Refining a helical minibinder against a Nocardia protein

The starting design is a 69-residue minibinder that lays two helices across several strands and an adjoining loop of its target, a pyridoxamine 5'-phosphate oxidase family protein from Nocardia. All structures here are computed, and the effect of each substitution is inferred from predictions rather than measured.

Target sequence: MAAAQVRTSCTTEREYDPVLSHGSMVLSRYGPSEEAVTEVPGSERTPAHGAGTRLTVGIERAEALRLLAAAPFGRIVFTHDALPAVRPVNHLIGADGSIIFCTRLSAGLVPALGRSVIVAYQADDIDPVRRTGWSVLAIGPAHAIAAGDLAAEYARRLGTWDDPAGAVLGMEPTLVSGTRMIEEVAV

Starting binder: SNEEERRELERLRKRLEEQQAADQAAAARIAGGMSDDEAEAFEANDARLSREFYNAMLAEIREHLDRLR

A model of the two together, with the target as the first chain:
Amino acid sequence: MAAAQVRTSCTTEREYDPVLSHGSMVLSRYGPSEEAVTEVPGSERTPAHGAGTRLTVGIERAEALRLLAAAPFGRIVFTHDALPAVRPVNHLIGADGSIIFCTRLSAGLVPALGRSVIVAYQADDIDPVRRTGWSVLAIGPAHAIAAGDLAAEYARRLGTWDDPAGAVLGMEPTLVSGTRMIEEVAV
Amino acid sequence: SNEEERRELERLRKRLEEQQAADQAAAARIAGGMSDDEAEAFEANDARLSREFYNAMLAEIREHLDRLR
């Protein structure tokens, strides 16, 4: 039990919806359309899933950051040539609480990351069958970490140190929004 | 404190709005180098997605600011 917090992920799930306005059911928005599970005339279909009720609750900042820190990887969401882009990366949490990751710089990231640029970072752990788990979104400025002993240590821990095109970036999680989906239990 | 967190989020919002404006200007420049049909398709699909990306982030900030009141 917790206050339900309906939260829209800042990552792309609802913001690009030219013909997909939902997927509202057991298998989610990006699976088969749920309205398409309506009967085809003259065909017999057995309902495939029981309807479980899910509760969505908010997660406090400290817990959300702890979950994100334990996650195996996340996704940077940013713009490249004025278009949104998403890049999965390994990450760790630096001593100052920054989210640290290594990725190839692109033209849209390189000029902006010579100075701080606002990005979003998302991680989750969702059971695809039960549709339970958590999602954390962080929004804040990102910057390149200057070459030196600190950047080299981060790159080594991230396991991407031998990529000569990679850069080590740090992001301040100025806003942290966390959501947990839990299955409603019988009372 | 709530006042300090509010100031940080307001600064984040302002910076995000400035960044959006710069991206919109860049998108207009890219479209200006296209044929009319290409520019229309670019604006209908790609520029709209960027705008909605920014709007989603701004909405998250706004909702959090509202909770700090």

On the binder's first helix, Leu12, Arg15, Leu16 and Gln19 gather around the target's Ile118, while Asp23 and Ile30 reach the loop holding target Asp81 and Ala82. The second helix runs from the target's Leu83 and Pro84, past Thr79 and Ile139, to Leu175. Substitutions are always in the binder, and each round is made on the running best and compared with it.

Round one puts tyrosine in place of Leu49, which rests on target Pro84, and lysine in place of Tyr54, which rests on target Thr79. Predicted binding is far weaker, and no reliable pose emerges. A bulky ring at 49 or the loss of one at 54 could be responsible, but the two cannot be separated.

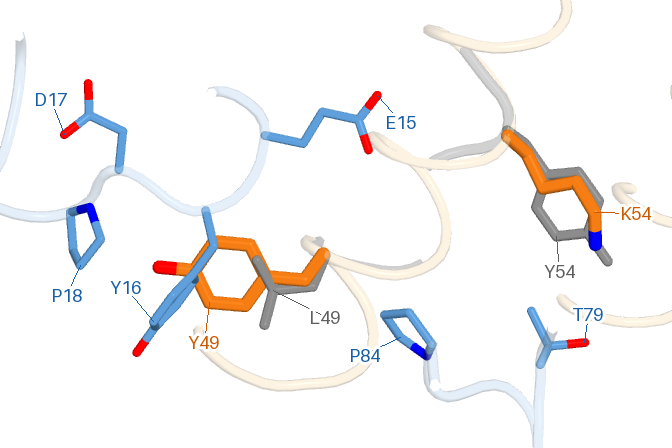
Tyr49 and Lys54 overlaid on the earlier pose near target Thr79 and Pro84, with old side chains gray, new ones orange and target residues blue. In every panel, a dashed line is a polar contact in that particular model; the description keeps to bonds found in a majority of the models.

Round two tries isoleucine in place of Phe53, which lies against target Val77, Phe78, Thr79 and Pro84. The change is predicted to be beneficial and becomes the running best. Ile53 keeps all these partners but Phe78, and the binder shifts, bringing its Ala26 to target Asp81 and its Met57 to target Ala120. The smaller side chain probably lets the helices settle more comfortably.

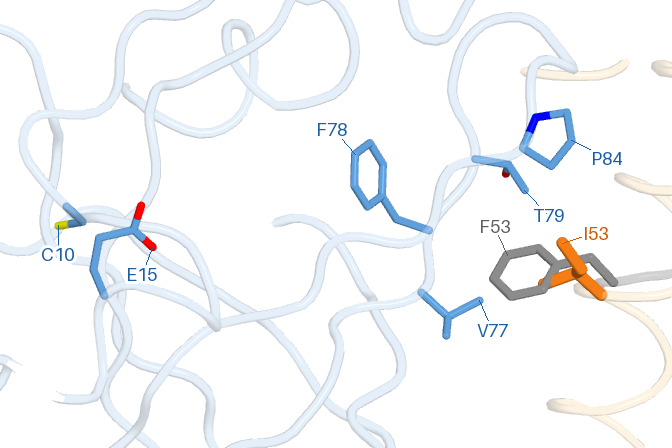
Isoleucine in place of Phe53, with target Val77, Phe78, Thr79 and Pro84.

In round three, threonine replaces Ser50, which touches target Thr79 and Ala82 and hydrogen bonds to the Ala82 backbone. This is predicted to be neutral, so the running best stands. Threonine retains a hydroxyl and makes the same contacts, and its extra methyl seems to add little.

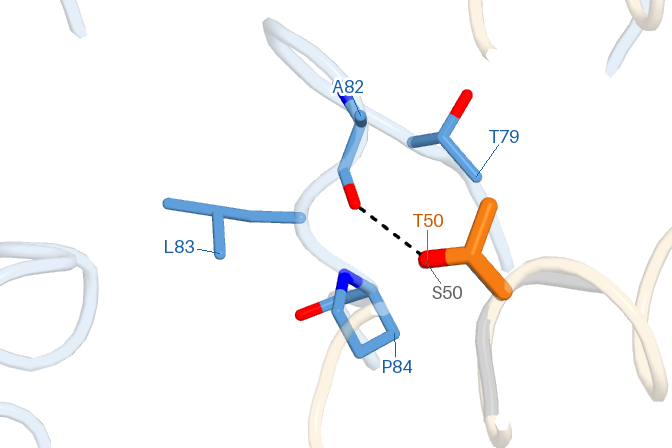
Threonine in place of Ser50, overlaid beside target Thr79, Ala82, Leu83 and Pro84.

Round four brings glutamate in place of Ala28, arginine in place of Ile30 and methionine in place of Leu49. Ala28 has no lasting target contact, Ile30 leans on target Asp81, and Leu49 on target Pro84. The result is a predicted gain, and all three carry forward. Arg30 forms a salt bridge with Asp81 and reaches target Leu83, Met49 stays on Pro84, and Glu28 remains free, while binder Asp23 loses its hydrogen bond to target Thr79. Pairing opposite charges is an appealing explanation, though no substitution is tested alone.

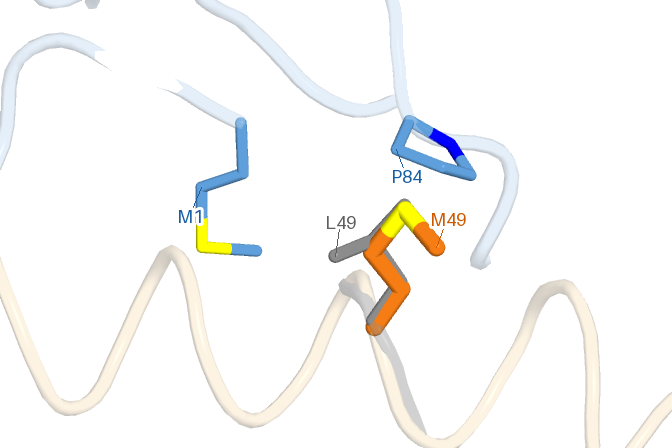
Methionine in place of Leu49, overlaid beside target Pro84.

Round five places glutamine at Met57, arginine at Glu60 and aspartate at Arg67. Met57 touches target Ala120 and Ile139, Glu60 lies on target Leu137 and Ile139 and hydrogen bonds to Ser177, and Arg67 has no steady partner. The set is predicted to be severely damaging, with no dependable pose. Lost hydrophobic packing at 57 and reversed charge at 60 are both plausible causes.

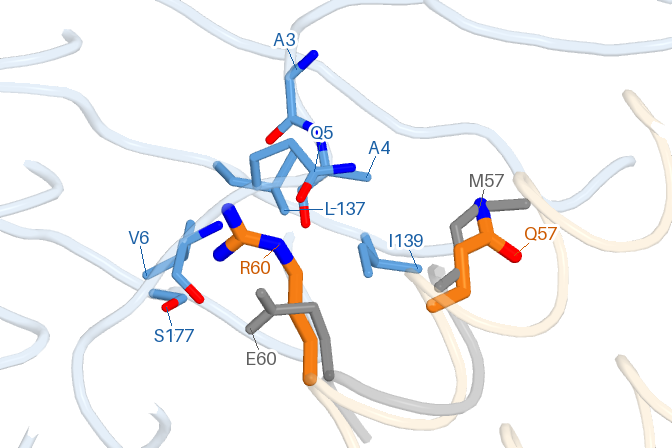
Gln57 and Arg60 overlaid on the earlier pose near target Leu137, Ile139 and Ser177.

Round six has arginine in place of His64, which contacts target Leu175 and Ser177, and glutamate in place of the unengaged Arg67. The pair is predicted to be tolerated without benefit and is not kept. Arg64 touches only Leu175, Glu67 finds no partner, and binder Asp23 regains its bond to target Thr79. This end of the helix appears to allow some variation.

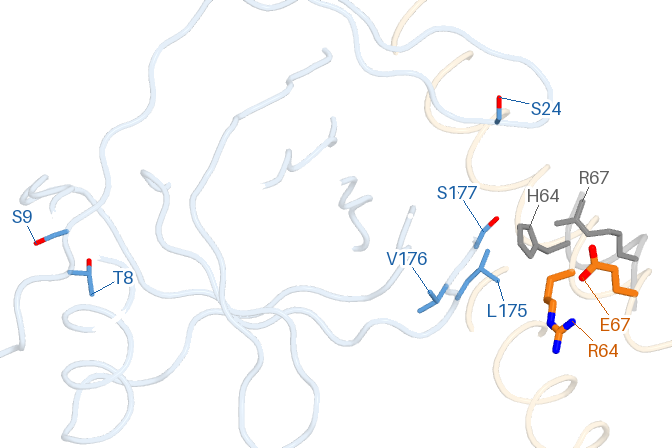
Arginine at 64 and glutamate at 67, with target Leu175, Val176 and Ser177.

Round seven combines asparagine in place of Gln19 with threonine in place of Ser50. Gln19 packs against target Ile118 and hydrogen bonds to its backbone, while Ser50 touches target Thr79 and Ala82 and now bonds to the backbones of Ala82 and Leu83. The variant is predicted to bind worse. Asn19 keeps its hydrogen bond but loses the packing, and Thr50 lacks the Leu83 bond, although binder Arg15 and Asp23 gain bonds. Since Thr50 was neutral earlier, the shorter side chain at 19 is the likelier cause.

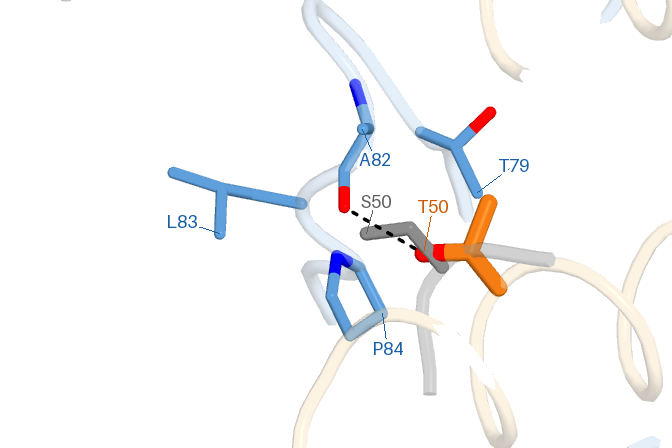
Threonine in place of Ser50, with target Thr79, Ala82, Leu83 and Pro84.

Round eight tests isoleucine in place of Asp46, which sits against target Leu83 and Pro84. It is predicted to be deleterious. Ile46 touches only Leu83, and binder Asp23 again bonds to target Thr79. Even beside nonpolar residues, a greasier side chain need not help, perhaps because its branched shape fits this spot poorly.

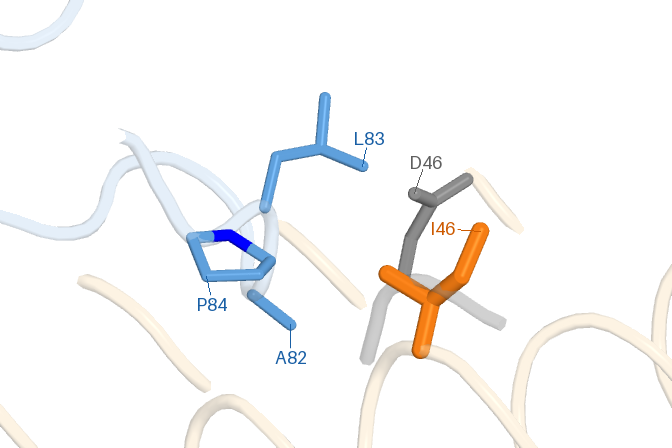
Isoleucine in place of Asp46, with target Ala82, Leu83 and Pro84.

Round nine pairs glutamine in place of Asp23 with threonine in place of Ser50. Asp23 hydrogen bonds to the backbone of target Asp81 and Ala82, close to Asp81's negative charge, and Ser50 sits by the same loop as before. Predicted binding is stronger, making this the running best. Gln23 bonds to target Thr79 and the Ala82 backbone, and Thr50 keeps serine's contacts except the Leu83 bond. Binder Arg15 and Arg30 gain bonds to the backbones of target Ser116 and Asp81, respectively. Relief of charge repulsion is a likely reason, though Gln23 is not tested without Thr50.

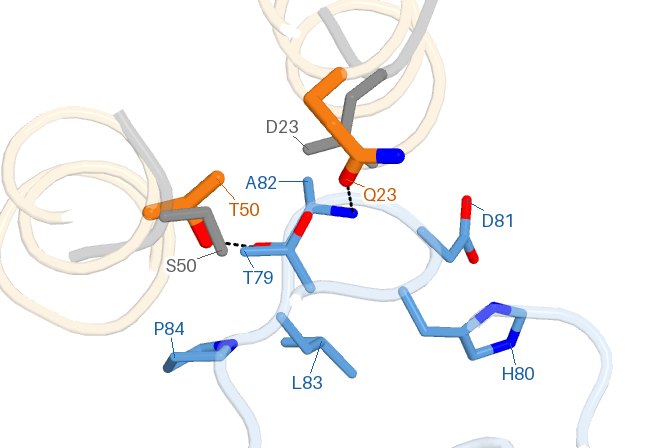
Glutamine at 23 and threonine at 50, with target Thr79, Asp81, Ala82 and Leu83.

Round ten introduces isoleucine in place of Tyr54, which now both touches and hydrogen bonds to target Thr79, and proline in place of Glu60, the partner of target Leu137, Ile139 and Ser177. A large predicted loss follows, and the model finds no convincing pose. Both side-chain hydrogen bonds become impossible, and proline may also disrupt the helix.

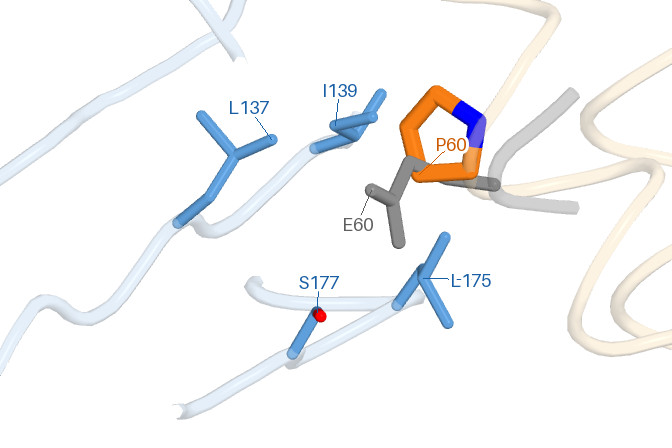
Proline in place of Glu60, with target Leu137, Ile139, Leu175 and Ser177.

In round eleven, alanine replaces Gly32, isoleucine replaces Glu60 and glutamate replaces Arg67. Only Glu60 has steady target contacts, with Leu137, Ile139 and Ser177. Predicted binding is weaker. Ile60 trades these for Leu175, while Ala32 and Glu67 stay unengaged. Farther along, binder Thr50 loses its packing with target Ala82, and Ile53 with target Thr79, suggesting a disturbance that spreads down the helix.

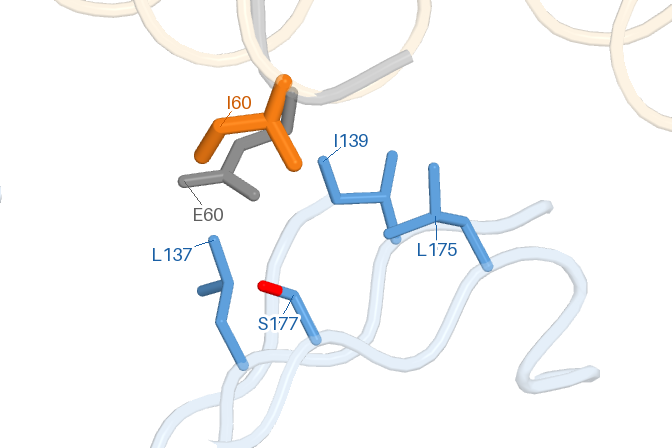
Isoleucine in place of Glu60, with target Leu137, Ile139, Leu175 and Ser177.

Round twelve tests isoleucine in place of Glu60 alone, starting from the same contacts. It is predicted to be strongly deleterious. Ile60 again touches only target Leu175. Binder Gln19 picks up target Val117, but Arg30 loses its backbone bond to target Asp81 and Asp46 leaves target Pro84. Glutamate probably suits this spot because its methylenes cover Leu137 and Ile139 while its tip bonds to Ser177.

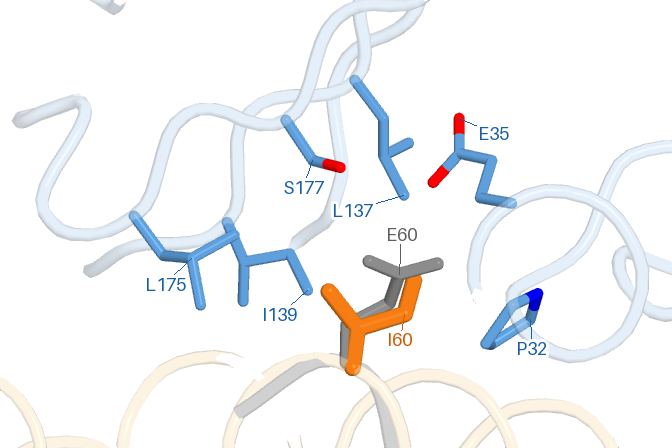
Isoleucine in place of Glu60, overlaid near target Leu137, Ile139, Leu175 and Ser177.

Round thirteen sets threonine in place of Glu8, which only grazes target Thr174, and isoleucine in place of Gln23, the hydrogen-bonding partner of target Thr79 and Ala82. The design is predicted to bind far worse. Thr8 is just as marginal, and Ile23 touches Thr79 but forms neither bond. The binder shifts, gaining a contact between its Phe42 and target Leu83 while its Ala26, Thr50 and Ile53 each lose one. The missing polar anchor at 23 is the likelier explanation.

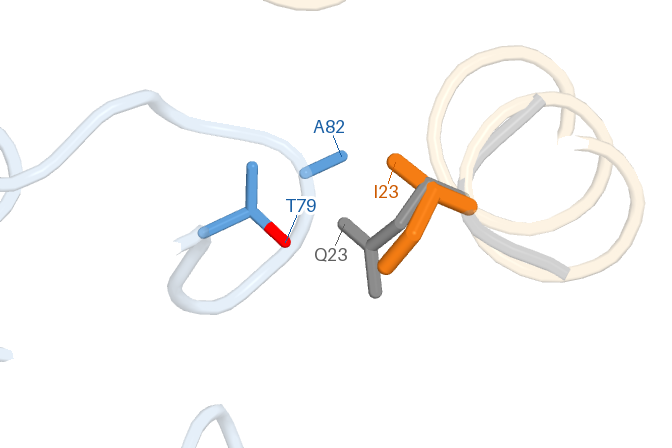
Isoleucine in place of Gln23, overlaid beside target Thr79 and Ala82.

Round fourteen joins asparagine in place of Gln19, the partner of target Ile118, with glutamate in place of the unengaged Arg67. The predicted loss is large, and no trustworthy pose remains. Glu67 was tolerated in round six, so suspicion again falls on the shorter reach of Asn19.

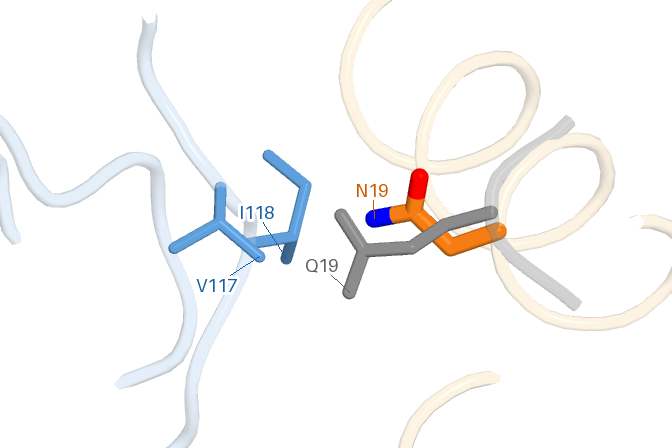
Asparagine in place of Gln19, overlaid on the earlier pose by target Val117 and Ile118.

Round fifteen puts phenylalanine in place of Leu12 and asparagine in place of both Gln23 and His64. Leu12 touches target Ile118 and Thr174, Gln23 bonds to Thr79 and Ala82, and His64 touches Leu175 and Ser177 and bonds to the Val176 backbone. The combination is predicted to be highly damaging. Phe12 adds target Ile139 and Gly140, but Asn23 scarcely reaches its partners and Asn64 keeps only Leu175. Binder Phe42 meets target Leu83, while Ala26 and Thr50 let go of the target loop. Lost hydrogen bonds may outweigh the extra packing, though the blame cannot be assigned.

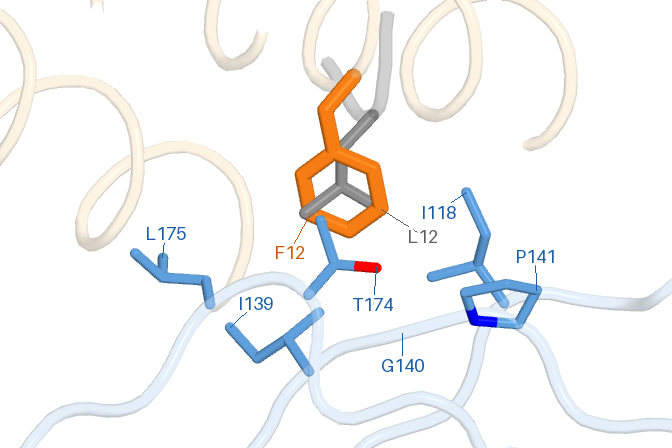
Phenylalanine in place of Leu12, with target Ile118, Ile139, Gly140 and Thr174.

Round sixteen uses isoleucine in place of Glu60, with its contacts to target Leu137, Ile139 and Ser177, and glutamate in place of the free Arg67. The outcome is a predicted loss. Ile60 touches target Ile139 and Leu175, Glu67 stays free, and binder Gln19 reaches target Val117, while Thr50 and Ile53 loosen as in round eleven. The Ser177 bond is absent in every Ile60 variant, but the contacts do not explain why the loss is milder alongside Glu67.

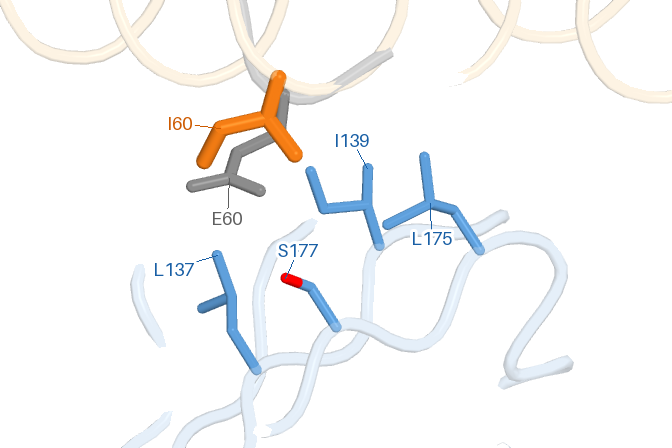
Isoleucine in place of Glu60, with target Leu137, Ile139, Leu175 and Ser177.

The overall best is the design from round nine, carrying Gln23, Glu28, Arg30, Met49, Thr50 and Ile53. It is predicted to bind far better than the start, with a confidently modelled interface.

Final binder: SNEEERRELERLRKRLEEQQAAQQAAAERRAGGMSDDEAEAFEANDARMTREIYNAMLAEIREHLDRLR

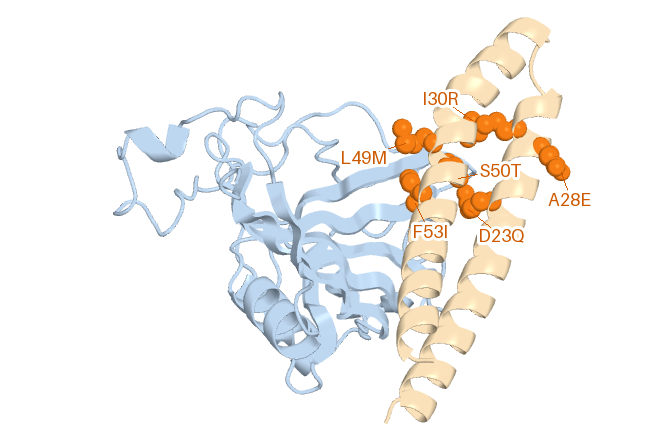
The final complex, with the target pale blue, the binder pale orange and the side chains that differ from the start as orange spheres.

For this target, the predictions favor hydrophobic packing pinned by polar side chains of the right length. Binder Leu12 and Leu16 cover target Ile118, Met57 covers Ile139, and Leu9, Ile61 and His64 meet Leu175, though none of these is tested alone. Over target Val77, Thr79 and Pro84, isoleucine at 53 is preferred to phenylalanine. The clearest polar preference is Glu60, reaching target Ser177. The predictions also lean toward Gln19 on the Ile118 backbone, an uncharged Gln23 and Tyr54 at Thr79, a positive Arg30 facing Asp81, and serine or threonine at 50 beside Ala82. They argue against isoleucine at 46 or 60 and, less directly, against shortening the glutamines at 19 and 23, putting a negative or nonpolar side chain at 23, or placing proline within the second helix.